A minibinder against the transcriptional regulator PksA

The starting design was a helical minibinder of 89 residues, sitting against PksA, an HTH-type transcriptional regulator from Streptomyces, mainly through its first and third helices.

Starting design: MSKEERALEIIEEIAAGRPEEYDDEDRKEVEEILEELLKEYAERAKTEKDREERRGALIRAYAVLPLLEILSPQAKERGEKLLEEILGN

Target: MPKQVDHESRRRQIAEAVCQLADESGLEGVTLRDVAARAQVSMGAVQRCFGTKEEMLVFALGHIGERVTARVSARLAASPAQSARTALGHAATEVSLLQEEHRAEARVWLAFVAQAAVSPPLAGILRTNYAGLQTVFAQLIAEASDTADPDRAARTLLALADGLTTHVLIGHLSPADALDVLDGQLNRLWDARTS

The two are predicted to dock like this:
């Protein structure tokens, strides 16, 4: 139904405005009015989509997760790479948010993680996002390597990617050094059966 | 730009919050193109003799499923069934 598609489209448009404002002003500065102005929709349109700021933030966080998943999956589906190792490397790099074009997205992600530590609804969304990413990476790892425990390897990579992103954002590591750490962990997956 | 590259672009635009540019007919066309990609990769995985090329084809076939889910859960379910039929699962 076109109207149902229009409502979902509006929620996603509003979520993008939330992300832009969060990058500029942090989560405390995000209001329904500011989001309406940024998204160029009426306050009524925002209120029809979300009754509270928390509901809006929960949806925006889900939107970020969906966007990252789509980006990773499209990169994999379109890749001319013929090896499983190359495909996994690309996916891990895209999830890590270490590339310059993803730096604003990484800052917004970190703000949401911090808020989720004290917000059960946001924590729930993050758990769902991580479970989905873990499933994708475990499947890729199982196809790309002979590891006995793809789920554990996926959890390790995701935790490492999050830590590397945090360290780059605060200036502890350069992006190049962070990518070297990530590559080193990926190489251990390929070498597991020889050690 | 190939129709496959364009379909992947459209999926990313839908996920990035610009779905209003694409109606039901556009989405159905994208779904059909993604299903064709999935079939191509799955069939290659089934017949490819080189281990690394088989793994690459499988990864790409499975990568289409989250893209179909952007369109709908039902589109993903159809893709899963198609993969099972081709791969013999």

The binder's third helix laid Ile59, Ala63 and Leu67 along an alanine-rich target surface, while its first helix reached target Arg12, His63 and Ala74. All structures and outcomes here came from computation, not measurement.

1. The first change was p.Ala15Gln, where the binder's backbone hydrogen-bonded to target His63. Predicted affinity increased, and the change was kept. Glutamine packed against target Arg67, and its longer reach may have outweighed the loss of other first-helix contacts.

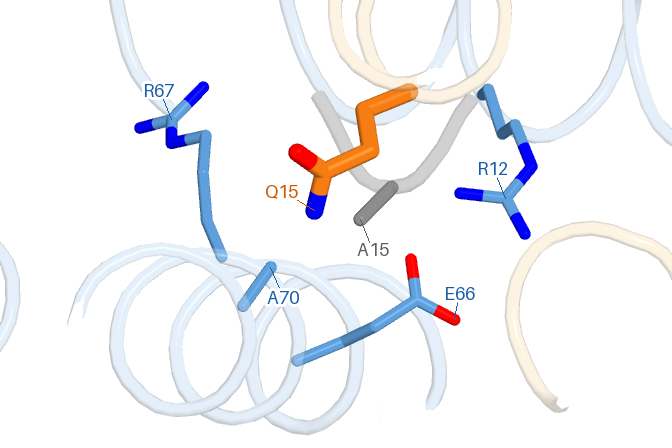
p.Ala15Gln near target Glu66 and Arg67, with the old side chain gray, the new one orange and target residues blue. Only one of the repeated predictions is pictured each time, with dashes for its possible hydrogen bonds; some don't hold up in repeat predictions, and the text doesn't count them.

2. Next, p.Arg44Gln replaced a second-helix arginine that grazed target Ala81. The mutant scored level with the best design so far and was set aside. Glutamine found no lasting partner, suggesting that the arginine had contributed little.

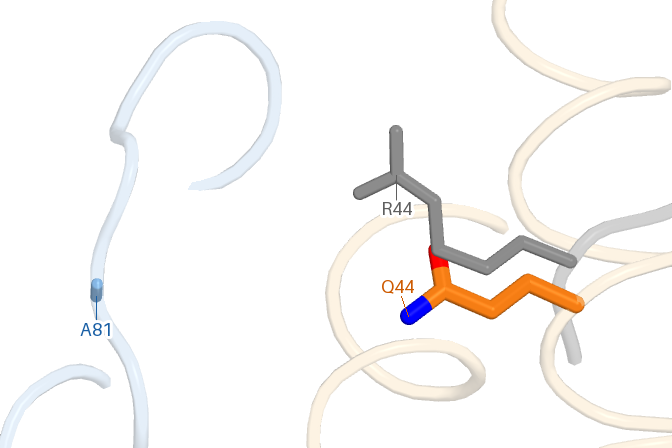
p.Arg44Gln beside target Ala81.

3. In the third helix, p.Glu53Val replaced a glutamate that also brushed target Ala81. Predicted affinity hardly moved, so glutamate stayed. Valine only skimmed target Gln82, perhaps being too short to engage that loop.

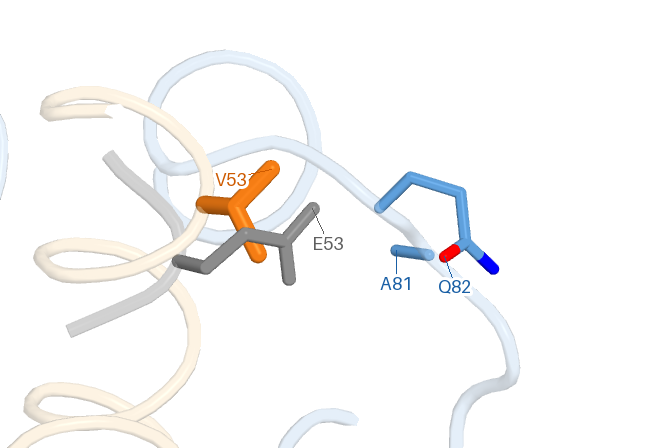
p.Glu53Val beside target Ala81 and Gln82.

4. Then came p.Glu4Lys/p.Ile14Val/p.Arg60Gln. The glutamate had no regular partner, the isoleucine grazed target Arg12, and the arginine hydrogen-bonded to the backbone of target Ser79 and Gln82. This mutant was expected to be a stronger binder, and all three changes were carried forward. Lysine packed against target Ala78, valine's backbone bonded to Arg12, and glutamine bonded to the backbone of target Leu76 and Ser79. Any of these could have helped.

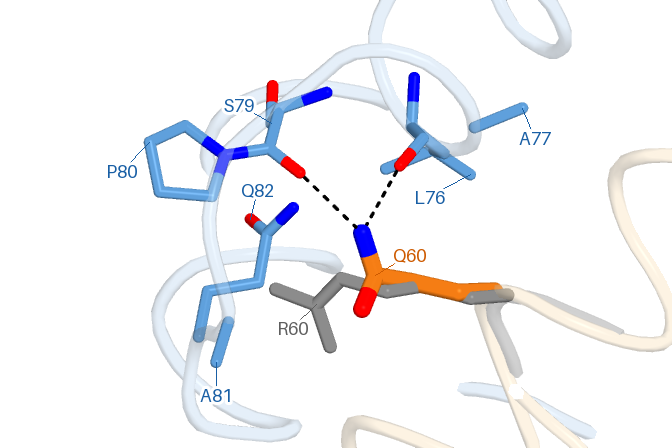
p.Arg60Gln with target Leu76, Ser79 and Gln82.

5. With p.Val14Asp/p.Arg51His/p.Ile59Tyr, the changes fell on the valine bonded to target Arg12, an arginine salt-bridged to target Asp146, and an isoleucine nestled against target Ala84, Ala87 and Leu140. The mutant scored far below the best design so far and was dropped. It could not be placed reliably on the target, so no contacts explained the result, though tyrosine may have overfilled the isoleucine's nonpolar site.

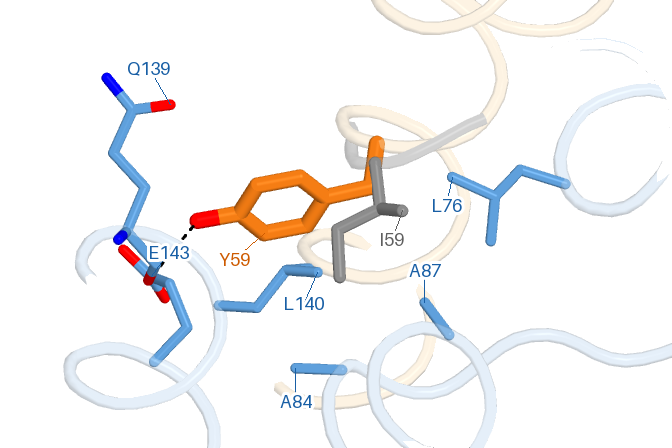
p.Ile59Tyr among target Ala84, Ala87 and Leu140.

6. The single change p.Leu67Lys replaced a third-helix leucine lying across target Ala70, Ser73 and Ala74. Predicted affinity decreased sharply, and leucine stayed. No dependable binding arrangement emerged. Burying a charge is costly, and these small, uncharged target residues probably offered lysine no compensation.

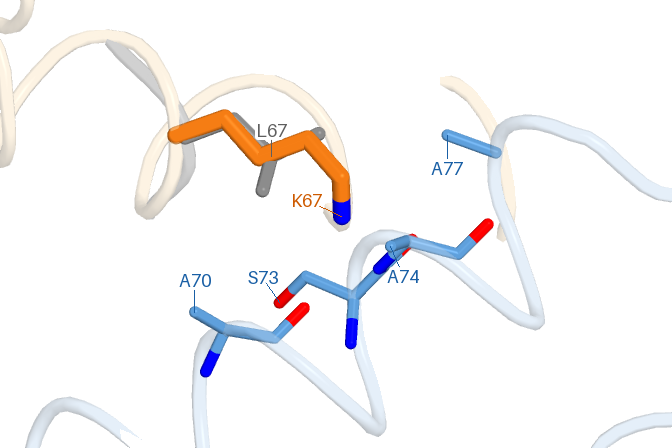
p.Leu67Lys laid onto the earlier design's pose, beside target Ala70, Ser73 and Ala74.

7. In p.Pro19Arg/p.Arg51Tyr/p.Glu52Gln, the loop proline had rested on target Val5 and Ser9, the arginine had paired with target Asp146, and the glutamate had skimmed target Gln82 to Ala84. A weaker binder was predicted, and none was kept. Glutamine gained hydrogen bonds to the target backbone around Ala84, but the salt bridge vanished and the new arginine only brushed Ser9. Those losses plausibly outweighed the gain.

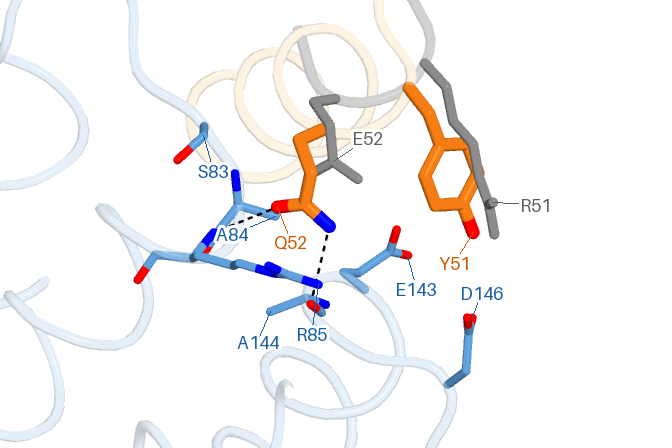
p.Arg51Tyr/p.Glu52Gln near target Ala84, Arg85 and Asp146.

8. The change p.Glu20Asp shortened a loop residue with no consistent target contact. Predicted affinity was essentially unchanged, and glutamate remained. Aspartate just reached target Lys3, and the same charge at the interface's edge apparently made little difference.

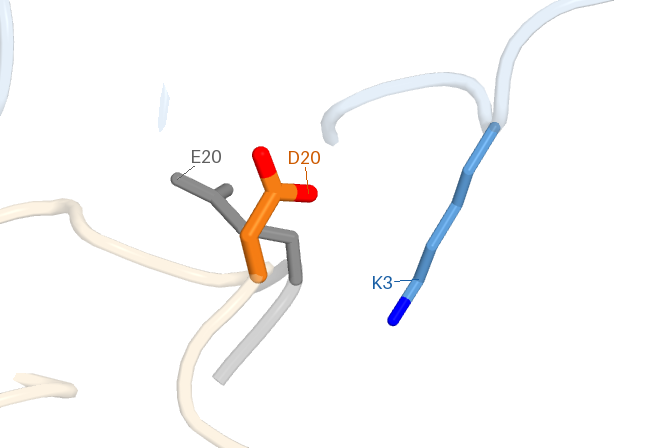
p.Glu20Asp beside target Lys3.

9. Next was p.Tyr41Met/p.Leu67His/p.Ile70Asn. The tyrosine had hydrogen-bonded to the backbone of target Ala77, the leucine had covered target Ala70, Ser73 and Ala74, and the isoleucine had met target Arg12 and Glu66. Expected to be a much weaker binder, the mutant was discarded. Its placement was uncertain. A polar replacement for the leucine echoed mutant 6, although the other changes could also have hurt.

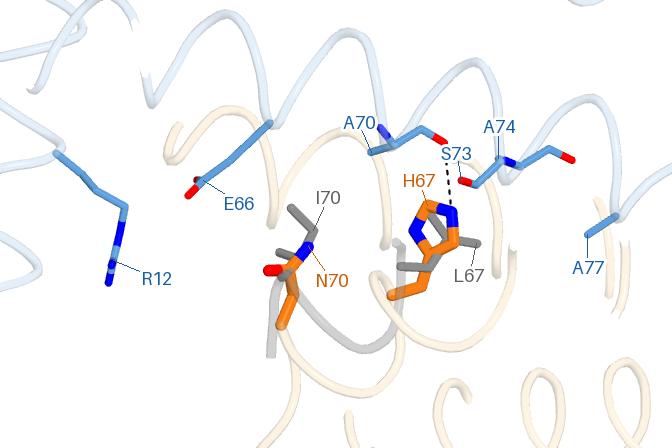
p.Leu67His/p.Ile70Asn near target Glu66, Ala70 and Ala74.

10. With p.Glu53Tyr, an aromatic ring replaced the glutamate that lightly touched target Ala81 and Gln82. The mutant scored above the best design so far and took its place. Tyrosine packed along target Ala81, Gln82 and Ser83, and binder Glu52 gained a backbone hydrogen bond with target Ala84. The broad ring probably covered the loop as the smaller valine could not.

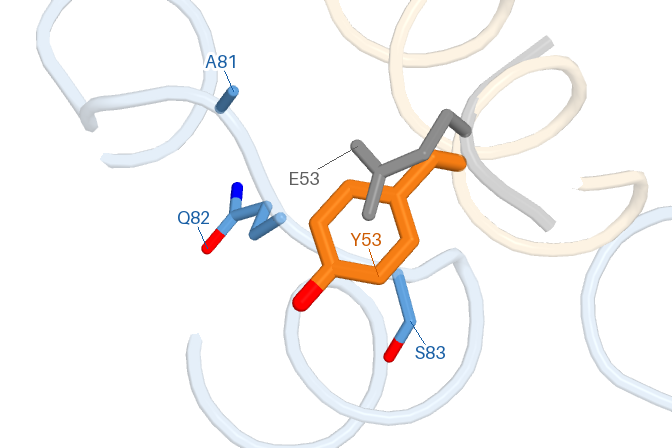
p.Glu53Tyr beside target Ala81, Gln82 and Ser83.

11. The change p.Tyr41Phe removed the hydroxyl from a second-helix residue that both packed against and hydrogen-bonded to target Ala77. Predicted affinity held steady, and tyrosine was retained. Phenylalanine kept the packing without the bond, so that bond seemed dispensable.

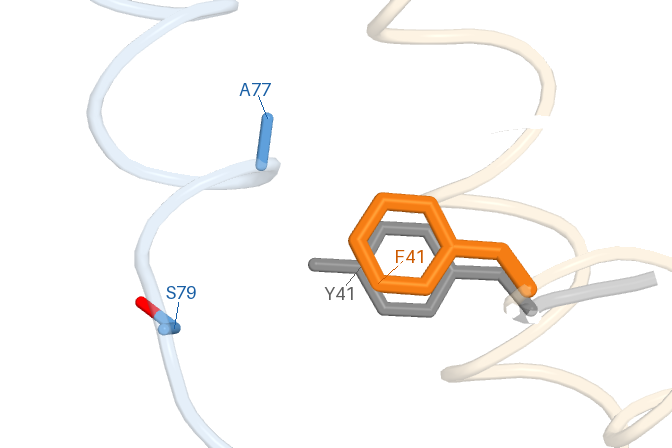
p.Tyr41Phe near target Ala77 and Ser79.

12. In the loop after the binder's first helix, p.Gly17Met replaced a glycine that skirted target Ser9, Arg12 and Gln13. Predicted affinity decreased, so glycine stayed. Methionine packed against all three, but binder Val14 lost its backbone bond to Arg12. The loop may have needed glycine's small size or flexibility more than added contact.

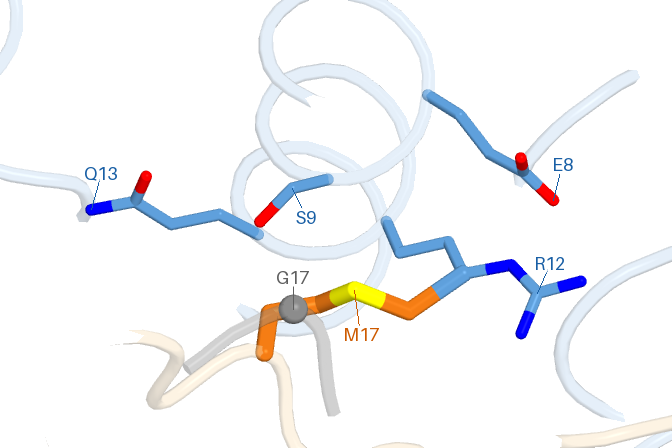
p.Gly17Met with target Ser9, Arg12 and Gln13.

13. For p.Arg44Phe/p.Gly56Tyr/p.Ala63Leu, the arginine had leaned on target Ala81, the glycine had grazed target Gln82 to Ala84, and the alanine had sat against target Ser73 and Leu76. Predicted affinity decreased steeply, and the mutant was dropped. Tyrosine and leucine both made contacts, but phenylalanine held none, and binder Glu52 and Tyr53 lost contacts with target Ala84 and Ala81, respectively. Extra bulk may have shifted a closely fitted helix.

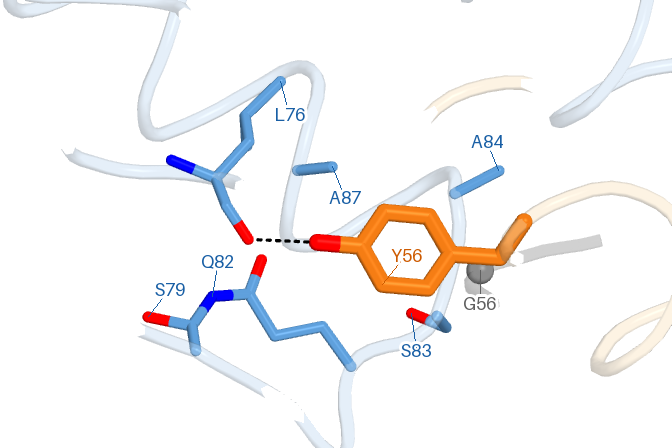
p.Gly56Tyr among target Leu76, Gln82, Ser83 and Ala87.

14. The change p.Glu69Asn neutralized a third-helix residue without a regular target partner. It scored on a par with the best design so far and was not adopted. Asparagine only brushed target Glu66, while binder Gln15 rearranged its hydrogen bonds, apparently an even exchange.

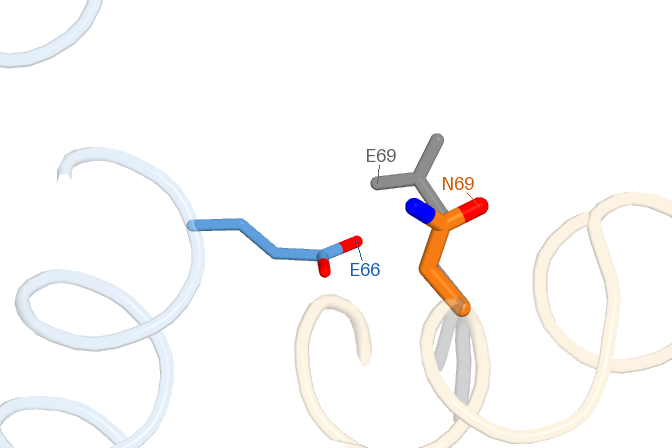
p.Glu69Asn beside target Glu66.

15. In p.Arg27Phe/p.Thr47Asn/p.Pro66Phe, only the proline had made a lasting contact, with target Ser73. Binding was predicted to be about the same, and none was kept. Binder Phe27 reached target Met1 and Pro2, binder Phe66 spread over target Glu66, Thr69, Ala70 and Ser73, and the asparagine stayed clear. Losses elsewhere, including binder Lys4's hydrogen bond to target Ala78, may have cancelled these gains.

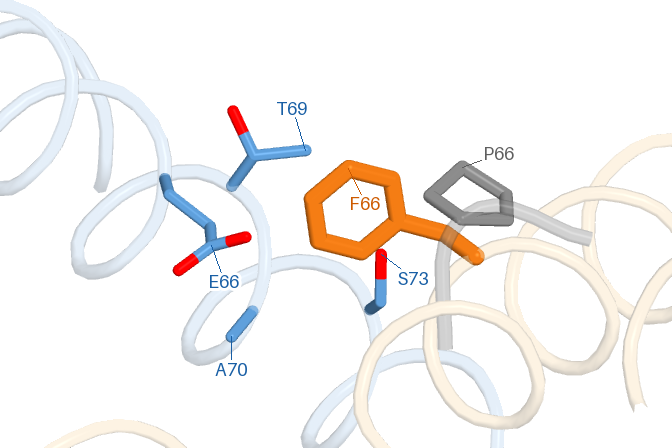
p.Pro66Phe with target Glu66, Thr69, Ala70 and Ser73.

16. Then p.Gln15Met/p.Tyr41Leu/p.Leu67Ser replaced the residues bonded to the target backbone at Glu66 and Ala77, along with the leucine on target Ser73 and Ala74. The mutant scored far below the best design so far and was set aside. Methionine packed against Glu66, but both bonds disappeared, and the new leucine and serine scarcely reached the target. Thinner nonpolar cover probably contributed.

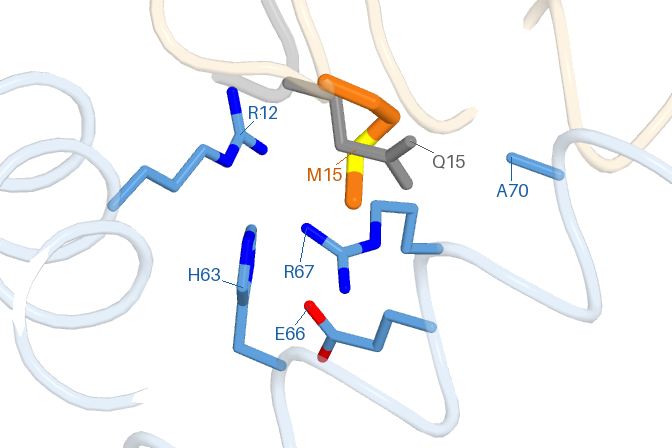
p.Gln15Met near target Glu66 and Arg67.

17. In p.Val14Asp/p.Gln15Phe/p.Arg55Ala, the original residues had hydrogen-bonded to target Arg12, Glu66 and Glu143, respectively, with the arginine also salt-bridging target Asp146. A much weaker binder was expected, and the changes were dropped. Aspartate lost contact, phenylalanine grazed Arg12, and alanine kept only the packing on Glu143. Removing several polar links together was the likely cost.

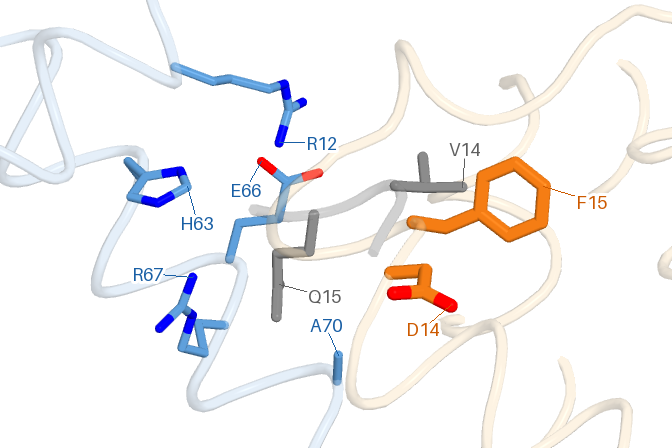
p.Val14Asp/p.Gln15Phe near target Arg12, Glu66 and Arg67.

18. With p.Leu8Phe/p.Tyr53Val/p.Ile70Tyr, the leucine had rested on target Ala74, the tyrosine had covered target Ala81 to Ser83, and the isoleucine had brushed target Arg12 and Ala70. Predicted affinity decreased greatly, and the mutant was discarded. Phenylalanine also reached target Ala77 and Ala78, but valine and the new tyrosine made only glancing contacts, and binder Glu52 lost its backbone bond. Losing the ring on the target loop probably explained part of the drop.

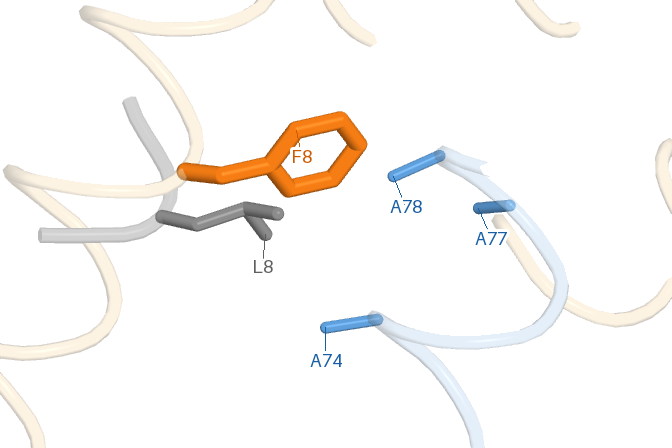
p.Leu8Phe beside target Ala74, Ala77 and Ala78.

The best design overall was mutant 10, carrying p.Glu4Lys/p.Ile14Val/p.Ala15Gln/p.Glu53Tyr/p.Arg60Gln. It scored far above the start, with a confidently predicted interface.

Final design: MSKKERALEIIEEVQAGRPEEYDDEDRKEVEEILEELLKEYAERAKTEKDREYRRGALIQAYAVLPLLEILSPQAKERGEKLLEEILGN

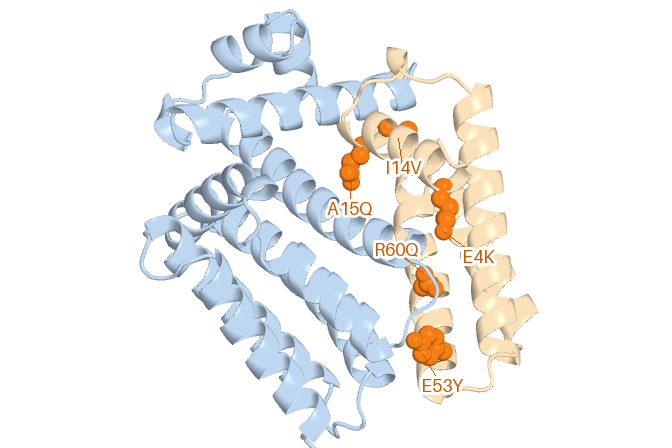
The final complex, with the target pale blue, the binder pale orange and side chains that differ from the start as orange spheres.

The predictions favored a binder with a snug, nonpolar third-helix face: Ile59 against target Ala84, Ala87 and Leu140, Leu67 on target Ser73 and Ala74, and small residues at binder positions 56 and 63. Around this core, they favored aromatic rings at binder positions 53 and 41, glutamines at 15 and 60 bonding to the target backbone, and arginines at 51 and 55 facing target Asp146. Single changes directly supported binder Gln15, Gly17, Tyr53 and Leu67, while the rest leaned on contacts and combined changes. The predictions disfavored lysine at binder position 67 and methionine at 17 and, less certainly, other polar residues at 67, aspartate at 14 and bulk at 56, 59 or 63. Added contact often brought no predicted benefit when existing hydrogen bonds were lost with it.